# Side-Chain Choices in a Nanobody Against a DUF6894 Protein

The target is a DUF6894 domain-containing protein from an unclassified Bradyrhizobium.

Target sequence: MKRYSFDIRGREELALDEEGMMLPSIEAAQREAANSLADLARDMSRGAEMQHLSIEVRNAAGQVAEAHLGWIVRRLQ

Starting nanobody, numbered sequentially along the chain: QVQLVESGGGSVQAGGSLRLSCAASGTTLSTYRVGWFRQAPGKEREGVAALRWSDGRTYYADSVKGRFTVSLDNAKNTVYLQMNSLKPEDTALYYCAATRLPFNQKIEPIVFAYWGQGTQVTVSA

A model of the two together, with the target as the first chain:
């Protein structure tokens, strides 16, 4: 078990994870980052034309992974 | 469809207490983290307190530590904010918000997907 921190970055915001989570591996941390991005994107229902979110994964030594999700919703009427 | 409804706001003298409630419908909050935010006129919305339902872990802004307590009631699907020793600086519109993200650290609006309409708290000197 190692401590991983998950910072969430949007266009104008950065939500720092100052506590982190204990996880068994970097692969578990990568899955957590991907799942959390998917959950956040699904829950965001405010109709933005374009969104880009990322989660930056850190351990005690520094950044070890990052996950990105972007989407576009265009009105064609 | 998740809905959050705040209640319990009102006017009180400095030093007084109020308890805010955030009731949810359309989901069971047991898999969520619920946060309280506030916004005073002319200021940006700020995180006040939060509770991760799964393990009861809490967050409090430095300005409210020792005075505010967040708690939950599973049977009522409701989160509470007990506000004691209120100060005029606590005057604001208070919002309840919820997120499925498992992280329980610094709370920022970007991480919360569901928001209530807000309840006004006014603390007079």
């Amino acid at each position: 078990m190692k401590r991983y921190s998950f910072d969430i970055r949007g266009r104008e915001e950065l939500a720092l994870d100052e506590e982190g989570m204990m996880l068994p591996s970097i692969e578990a941390a990568q899955r957590e980052a991907a799942n959390s991005l998917a959950d956040l994107a699904r829950d965001m229902s405010r109709g933005a034309e374009m969104q880009h979110l990322s989660i930056e994964v850190r351990n005690a030594a520094g950044q070890v992974a990052e996950a990105h999700l972007g989407w576009i919703v265009r009105r064609l009427q | 469809q998740v809905q959050l409804v705040e209640s319990g706001g009102g006017s009180v003298q400095a030093g007084g207490s109020l308890r805010l409630s955030c009731a949810a419908s359309g989901t069971t909050l047991s898999t969520y983290r619920v946060g309280w935010f506030r916004q005073a006129p002319g200021k940006e919305r700020e995180g006040v307190a939060a509770l991760r339902w799964s393990d009861g872990r809490t967050y409090y802004a430095d300005s409210v530590k020792g005075r505010f307590t967040v708690s939950l009631d599973n049977a009522k699907n409701t989160v509470y904010l007990q506000m004691n020793s209120l100060k005029p600086e606590d005057t604001a519109l208070y919002y309840c918000a919820a997120t499925r993200l498992p992280f329980n650290q610094k709370i920022e609006p970007i991480v919360f997907a569901y928001w209530g309409q807000g309840t006004q708290v006014t603390v007079s000197a």

All structures and binding effects here are computed rather than measured.

## 1. Positions 57 and 101

The variant changing nanobody arginine 57 to asparagine and leucine 101 to phenylalanine is predicted to bind worse than the starting design. Arg57, in CDR2, forms a salt bridge with target Glu19 that neutral asparagine cannot reproduce. Leu101, in CDR3, rests against target Ser36 and Leu40. The candidate has no reliable pose, so its new contacts are unknown.

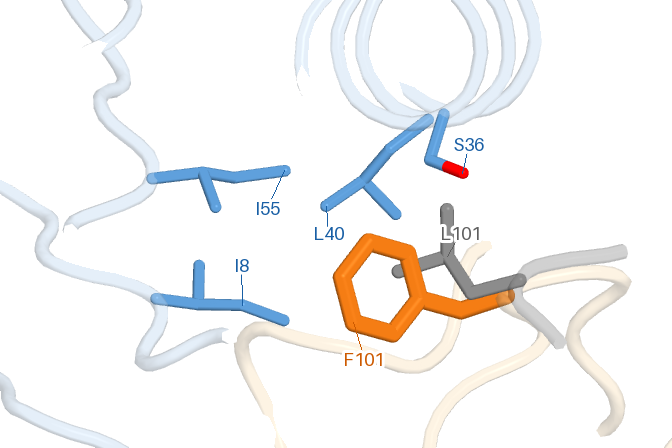
Leucine 101 to phenylalanine, with the old side chain gray, the new one orange, and target Ile8, Ser36, Leu40 and Ile55 blue. The close-ups each come from a single predicted structure, whose polar contacts are dashed; only those that persist from model to model count as bonds in the text.

## 2. Positions 105 and 110

Changing glutamine 105 to serine and isoleucine 110 to proline probably impairs binding, the model suggests. In the starting CDR3, Gln105 hydrogen-bonds to target Glu19 and Ile110 lies against target Glu13. Serine has less reach and proline constrains the backbone, which might explain why no dependable pose emerges.

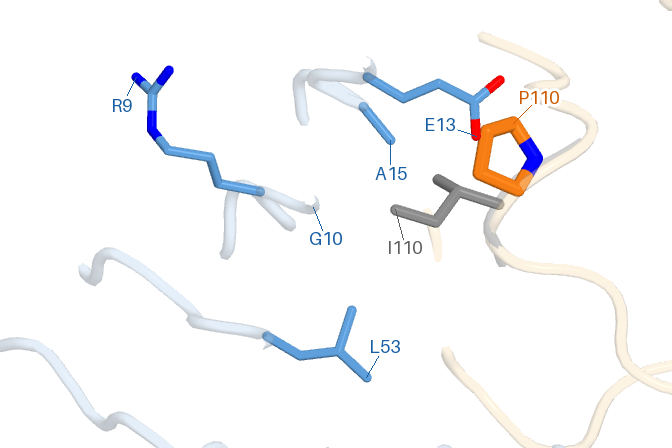
Isoleucine 110 to proline, overlaid on the earlier pose near target Arg9, Glu13 and Leu53.

## 3. Positions 57 and 112

Incorporating arginine 57 to tyrosine and phenylalanine 112 to leucine is expected to reduce affinity, and the pose is uncertain. Phe112 only grazes target Arg46, so losing the salt bridge to target Glu19 is the more obvious suspect. The starting design remains the current lead.

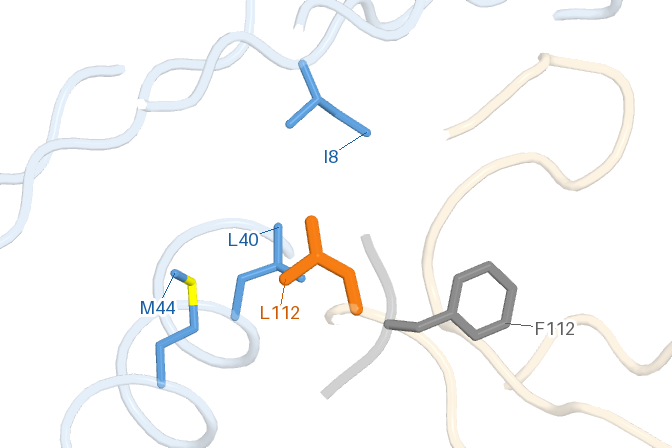
Phenylalanine 112 to leucine, with target Ile8, Leu40 and Met44.

## 4. Positions 104 and 112

The variant with asparagine 104 to glycine and phenylalanine 112 to tyrosine is predicted to bind far more avidly than the current lead, and replaces it. Asn104 only brushes target Glu19, whereas the Gly104 backbone hydrogen-bonds to target Asp17. Neighboring Gln105 gains packing on target Ile8 and hydrogen bonds to the backbone of target Phe6 and Ala15.

Glycine's flexibility may let CDR3 settle closer to the target. Tyr112 merely skims target Met44, but the two mutations are not tested separately.

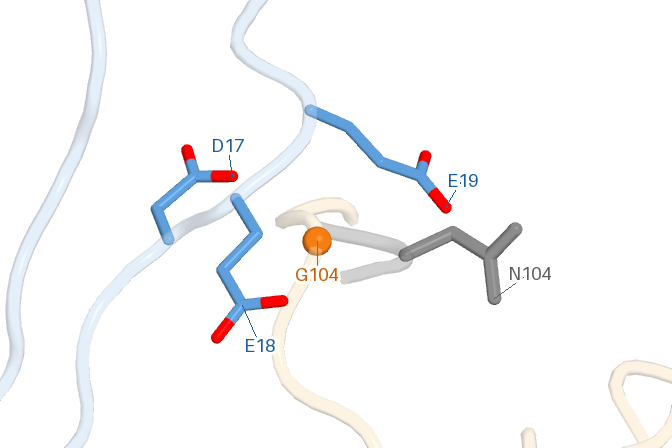
Asparagine 104 to glycine, with target Asp17, Glu18 and Glu19.

## 5. Positions 101, 104 and 111

The candidate with leucine 101 to asparagine, glycine 104 to arginine and valine 111 to tryptophan is predicted to bind far worse, with no credible pose. Asparagine puts a polar group beside target Leu40, arginine may crowd the backbone contact with target Asp17, and tryptophan may not fit where valine meets target Ile8.

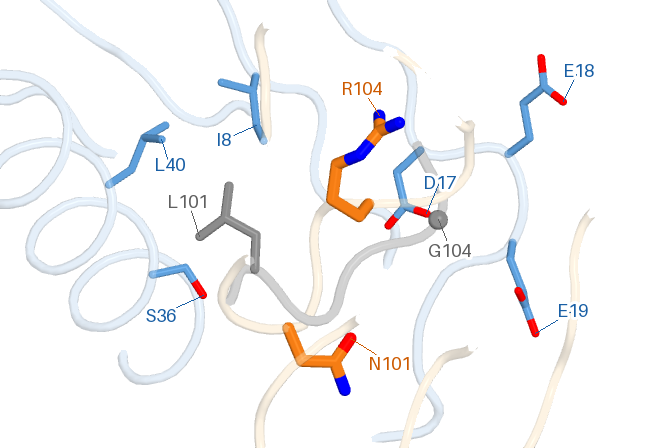
Leucine 101 to asparagine and glycine 104 to arginine, with target Asp17, Ser36 and Leu40.

## 6. Positions 101 and 111

Changing leucine 101 to threonine and valine 111 to phenylalanine probably impairs binding severely, and the model cannot place the nanobody with certainty. Threonine offers target Leu40 less nonpolar surface, while phenylalanine may be too large against target Ile8.

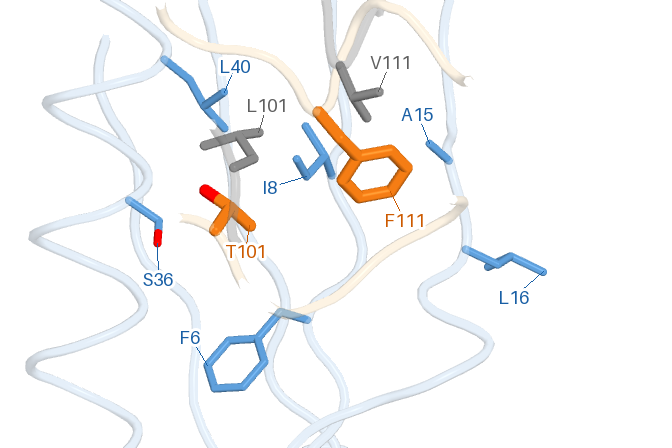
Valine 111 to phenylalanine and leucine 101 to threonine, with target Ile8, Ser36 and Leu40.

## 7. Positions 55 and 101

Incorporating aspartate 55 to glycine and leucine 101 to phenylalanine is expected to boost affinity, and this candidate becomes the current lead. Phe101 keeps leucine's contacts with target Ser36 and Leu40 and also reaches target Ile8 and Ile55, while nanobody Pro102 now meets target Ser36. The ring plausibly fills the hydrophobic patch between helix and strands.

Position 55, in CDR2, makes no lasting contact either way, although shedding a negative charge could help near an acidic surface. Phe101 also appears in candidate 1, so its worth may depend on the accompanying residues.

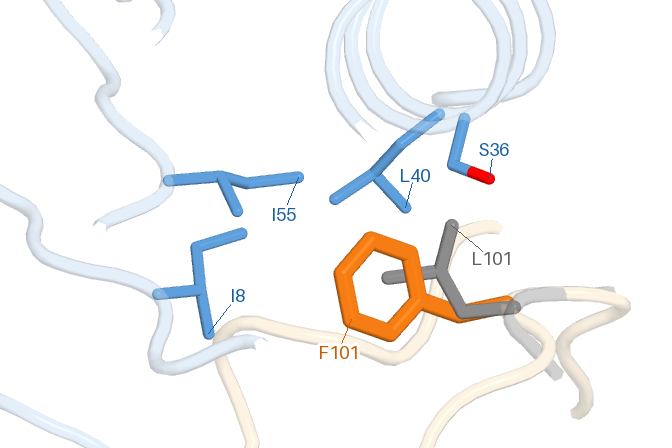
Leucine 101 to phenylalanine, with target Ile8, Ser36, Leu40 and Ile55.

## 8. Positions 103 and 108

The variant with phenylalanine 103 to tryptophan and glutamate 108 to alanine is predicted to bind far less avidly than the current lead, and its pose is unresolved. Phe103 nestles among target Phe6, Met21, Glu32 and Ser36, where a double ring may not fit. Alanine removes a possible repulsion with target Glu18, but also most of the side chain lying against target Ala15.

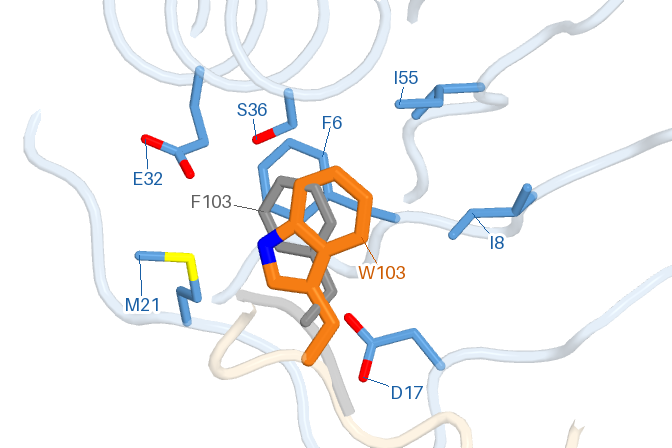
Phenylalanine 103 to tryptophan, with target Phe6, Met21, Glu32 and Ser36.

## 9. Positions 104 and 114

The candidate with glycine 104 to glutamate and tyrosine 114 to proline is predicted to bind far worse, without a trustworthy pose. Glutamate would bring negative charge toward target Asp17, and proline cannot supply tyrosine's hydrogen bond to target Asp43.

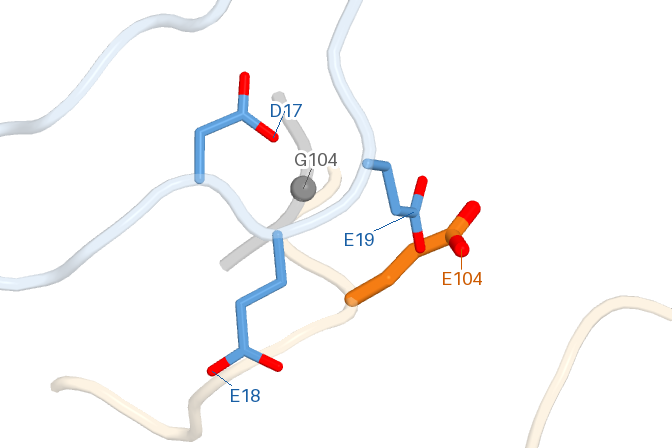
Glycine 104 to glutamate, overlaid on the earlier pose beside target Asp17, Glu18 and Glu19.

## 10. Positions 59, 104 and 113

Changing tyrosine 59 to glutamine, glycine 104 to arginine and alanine 113 to isoleucine probably impairs binding greatly, with no clear pose modelled. In the current lead, Tyr59 hydrogen-bonds to target Glu19 and Ala113 sits against target Asp43 and Met44. Extra bulk at nanobody position 104 or 113 could obstruct a close approach.

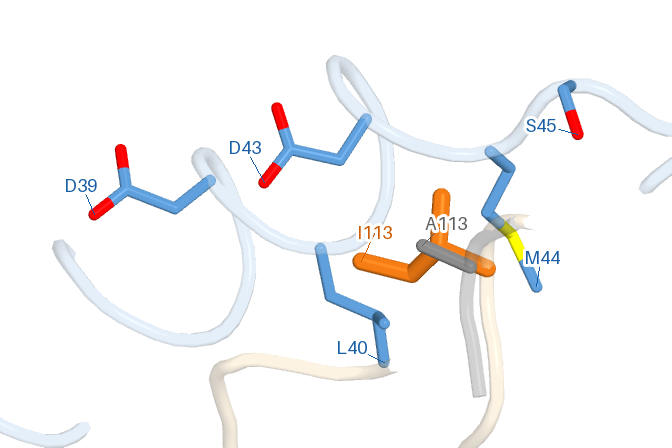
Alanine 113 to isoleucine, overlaid on the earlier pose near target Leu40, Asp43 and Met44.

## 11. Positions 103 and 110

Incorporating phenylalanine 103 to histidine and isoleucine 110 to tryptophan is expected to reduce affinity sharply. His103 retains most of phenylalanine's packing and hydrogen-bonds to target Glu32 and Ser36. Trp110 spreads over more surface than isoleucine and bonds to the backbone of target Leu14, but leaves target Leu53.

Meanwhile, nanobody Pro102 loses target Ser36, and Gln105 loses its packing on target Ile8 and its bond to target Ala15. The new contacts may come at the expense of the whole loop's fit.

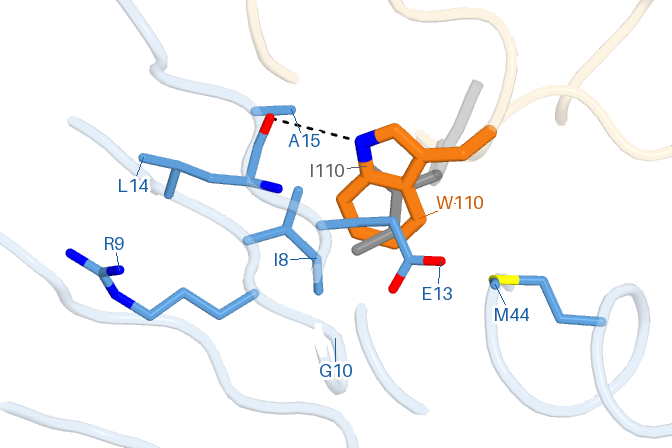
Isoleucine 110 to tryptophan, with target Ile8, Glu13, Leu14 and Met44.

## 12. Positions 52, 107 and 109

The variant with arginine 52 to asparagine, isoleucine 107 to leucine and proline 109 to leucine is predicted to bind more avidly than the current lead, and takes its place. None of the new residues touches the target steadily. Target Glu19 loses its bonds to nanobody Arg52 and Tyr59 but gains a salt bridge with Lys106, which leaves target Glu18. Nanobody Glu108 also escapes the like charge of target Glu18. This rearrangement may help, though the contacts do not fully explain the gain.

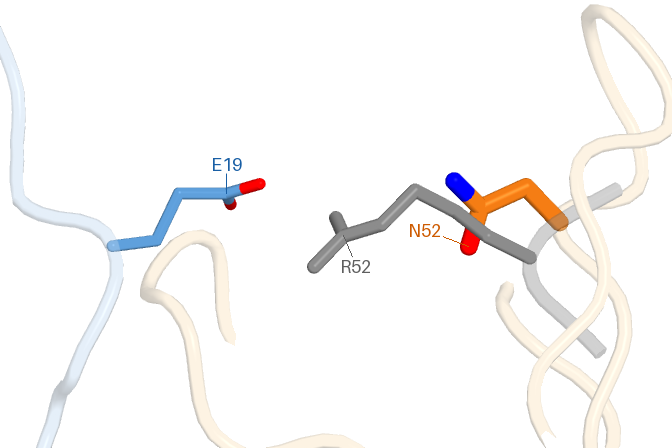
Arginine 52 to asparagine, with target Glu19.

## 13. Positions 101 and 113

The candidate with phenylalanine 101 to leucine and alanine 113 to leucine is predicted to bind far worse. Leu101 falls short of target Ile8 and Ile55. Leu113 meets target Asp39 and Leu40 instead of Asp43, and the salt bridge from nanobody Arg100 moves from target Asp43 to Asp39. Pro102 and Gln105 also lose contacts, suggesting that CDR3 shifts.

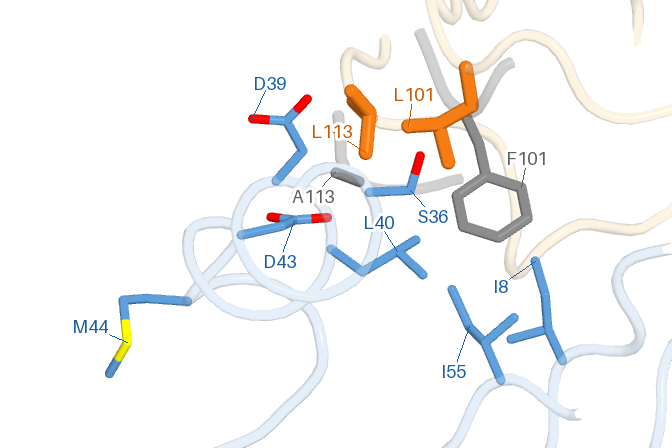
Phenylalanine 101 to leucine and alanine 113 to leucine, with target Ile8, Asp39, Leu40, Asp43 and Ile55.

## 14. Positions 103 and 110

Changing phenylalanine 103 to tyrosine and isoleucine 110 to histidine probably impairs binding badly, and the modelled pose is unreliable. Tyrosine's hydroxyl may lack room near target Phe6 and Met21, while polar histidine may suit target Ile8 and Leu53 less well than isoleucine does.

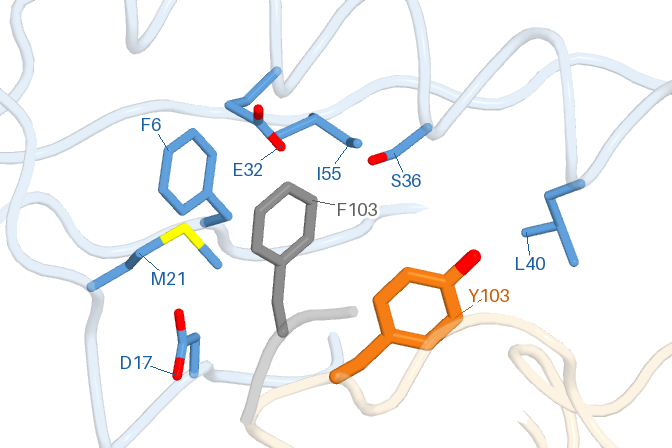
Phenylalanine 103 to tyrosine, overlaid on the earlier pose among target Phe6, Met21, Glu32 and Ser36.

## 15. Positions 52, 104 and 108

Incorporating asparagine 52 to arginine, glycine 104 to asparagine and glutamate 108 to phenylalanine is expected to reduce affinity greatly, leaving no convincing pose. The first two mutations restore starting residues, and Asn104 may undo the close approach to target Asp17. Phenylalanine could also crowd target Ala15.

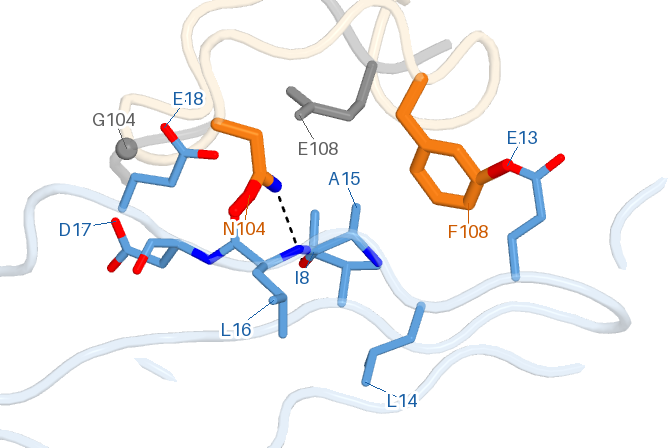
Glycine 104 to asparagine and glutamate 108 to phenylalanine, with target Ala15, Asp17 and Glu18.

## 16. Positions 101, 107 and 112

The variant with phenylalanine 101 to leucine, leucine 107 to isoleucine and tyrosine 112 to phenylalanine is predicted to bind far less avidly than the current lead, with its pose in doubt. Of the replaced residues, only Phe101 contacts the target consistently. Losing its ring is the simplest explanation, although indirect effects remain possible.

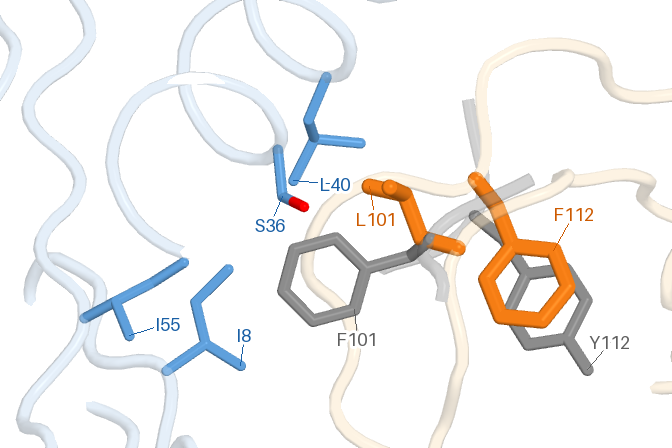
Phenylalanine 101 to leucine and tyrosine 112 to phenylalanine, overlaid on the earlier pose with target Ile8, Leu40 and Ile55.

## 17. Positions 104, 106 and 110

The candidate with glycine 104 to arginine, lysine 106 to tyrosine and isoleucine 110 to tyrosine is predicted to bind far worse, and finds no secure pose. It gives up the glycine beside target Asp17, the charge paired with target Glu19, and the compact side chain against target Ile8 and Leu53. Any of these losses could matter.

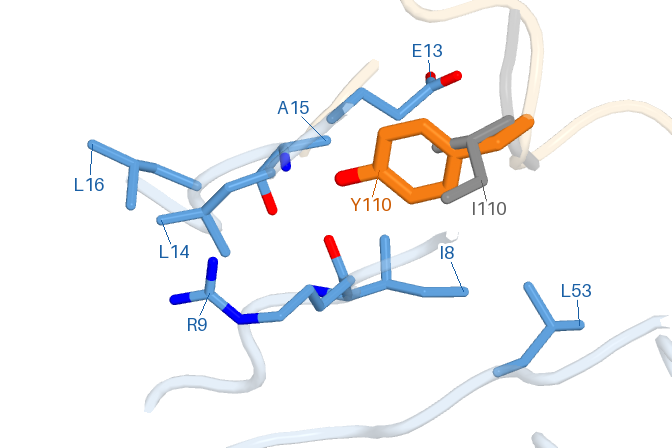
Isoleucine 110 to tyrosine, overlaid on the earlier pose near target Ile8, Glu13 and Leu53.

## What the target wants

Candidate 12, which carries forward the mutations of candidates 4 and 7, is the best overall. It has a confidently modelled interface and is predicted to bind far better than the starting design.

Final sequence: QVQLVESGGGSVQAGGSLRLSCAASGTTLSTYRVGWFRQAPGKEREGVAALNWSGGRTYYADSVKGRFTVSLDNAKNTVYLQMNSLKPEDTALYYCAATRFPFGQKLELIVYAYWGQGTQVTVSA

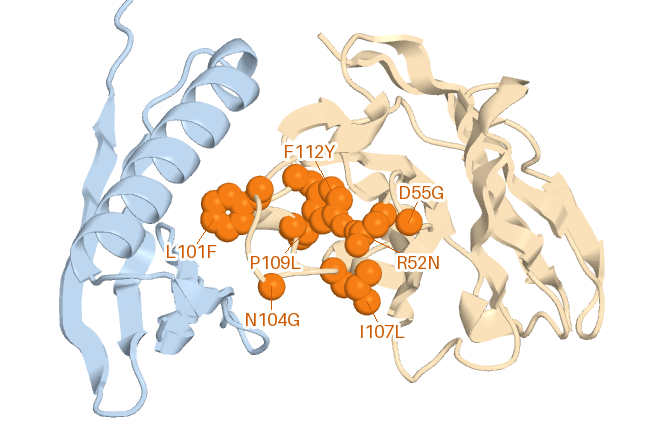
The final complex, with the target pale blue, the nanobody pale orange and the side chains that differ from the start as orange spheres.

CDR3 carries most of the interface. The predictions favor phenylalanine at nanobody positions 101 and 103, covering the target's hydrophobic patch around Phe6, Ile8, Met21, Leu40 and Ile55, with aliphatic Ile110 and Val111 against target Ile8. They favor glycine at 104, where the backbone meets target Asp17, and glutamine at 105 to bond with the target's backbone. Among the target's acidic residues, Glu19 pairs with nanobody Arg57 and Lys106, and Asp43 with Arg100 and Tyr114.

The predictions disfavor candidates that add a side chain at nanobody position 104, shrink 101, enlarge 111 or 113, replace Phe103 or Ile110, or remove the charge at 57 or 106. Because mutations always come in groups, these preferences remain inferences about individual positions.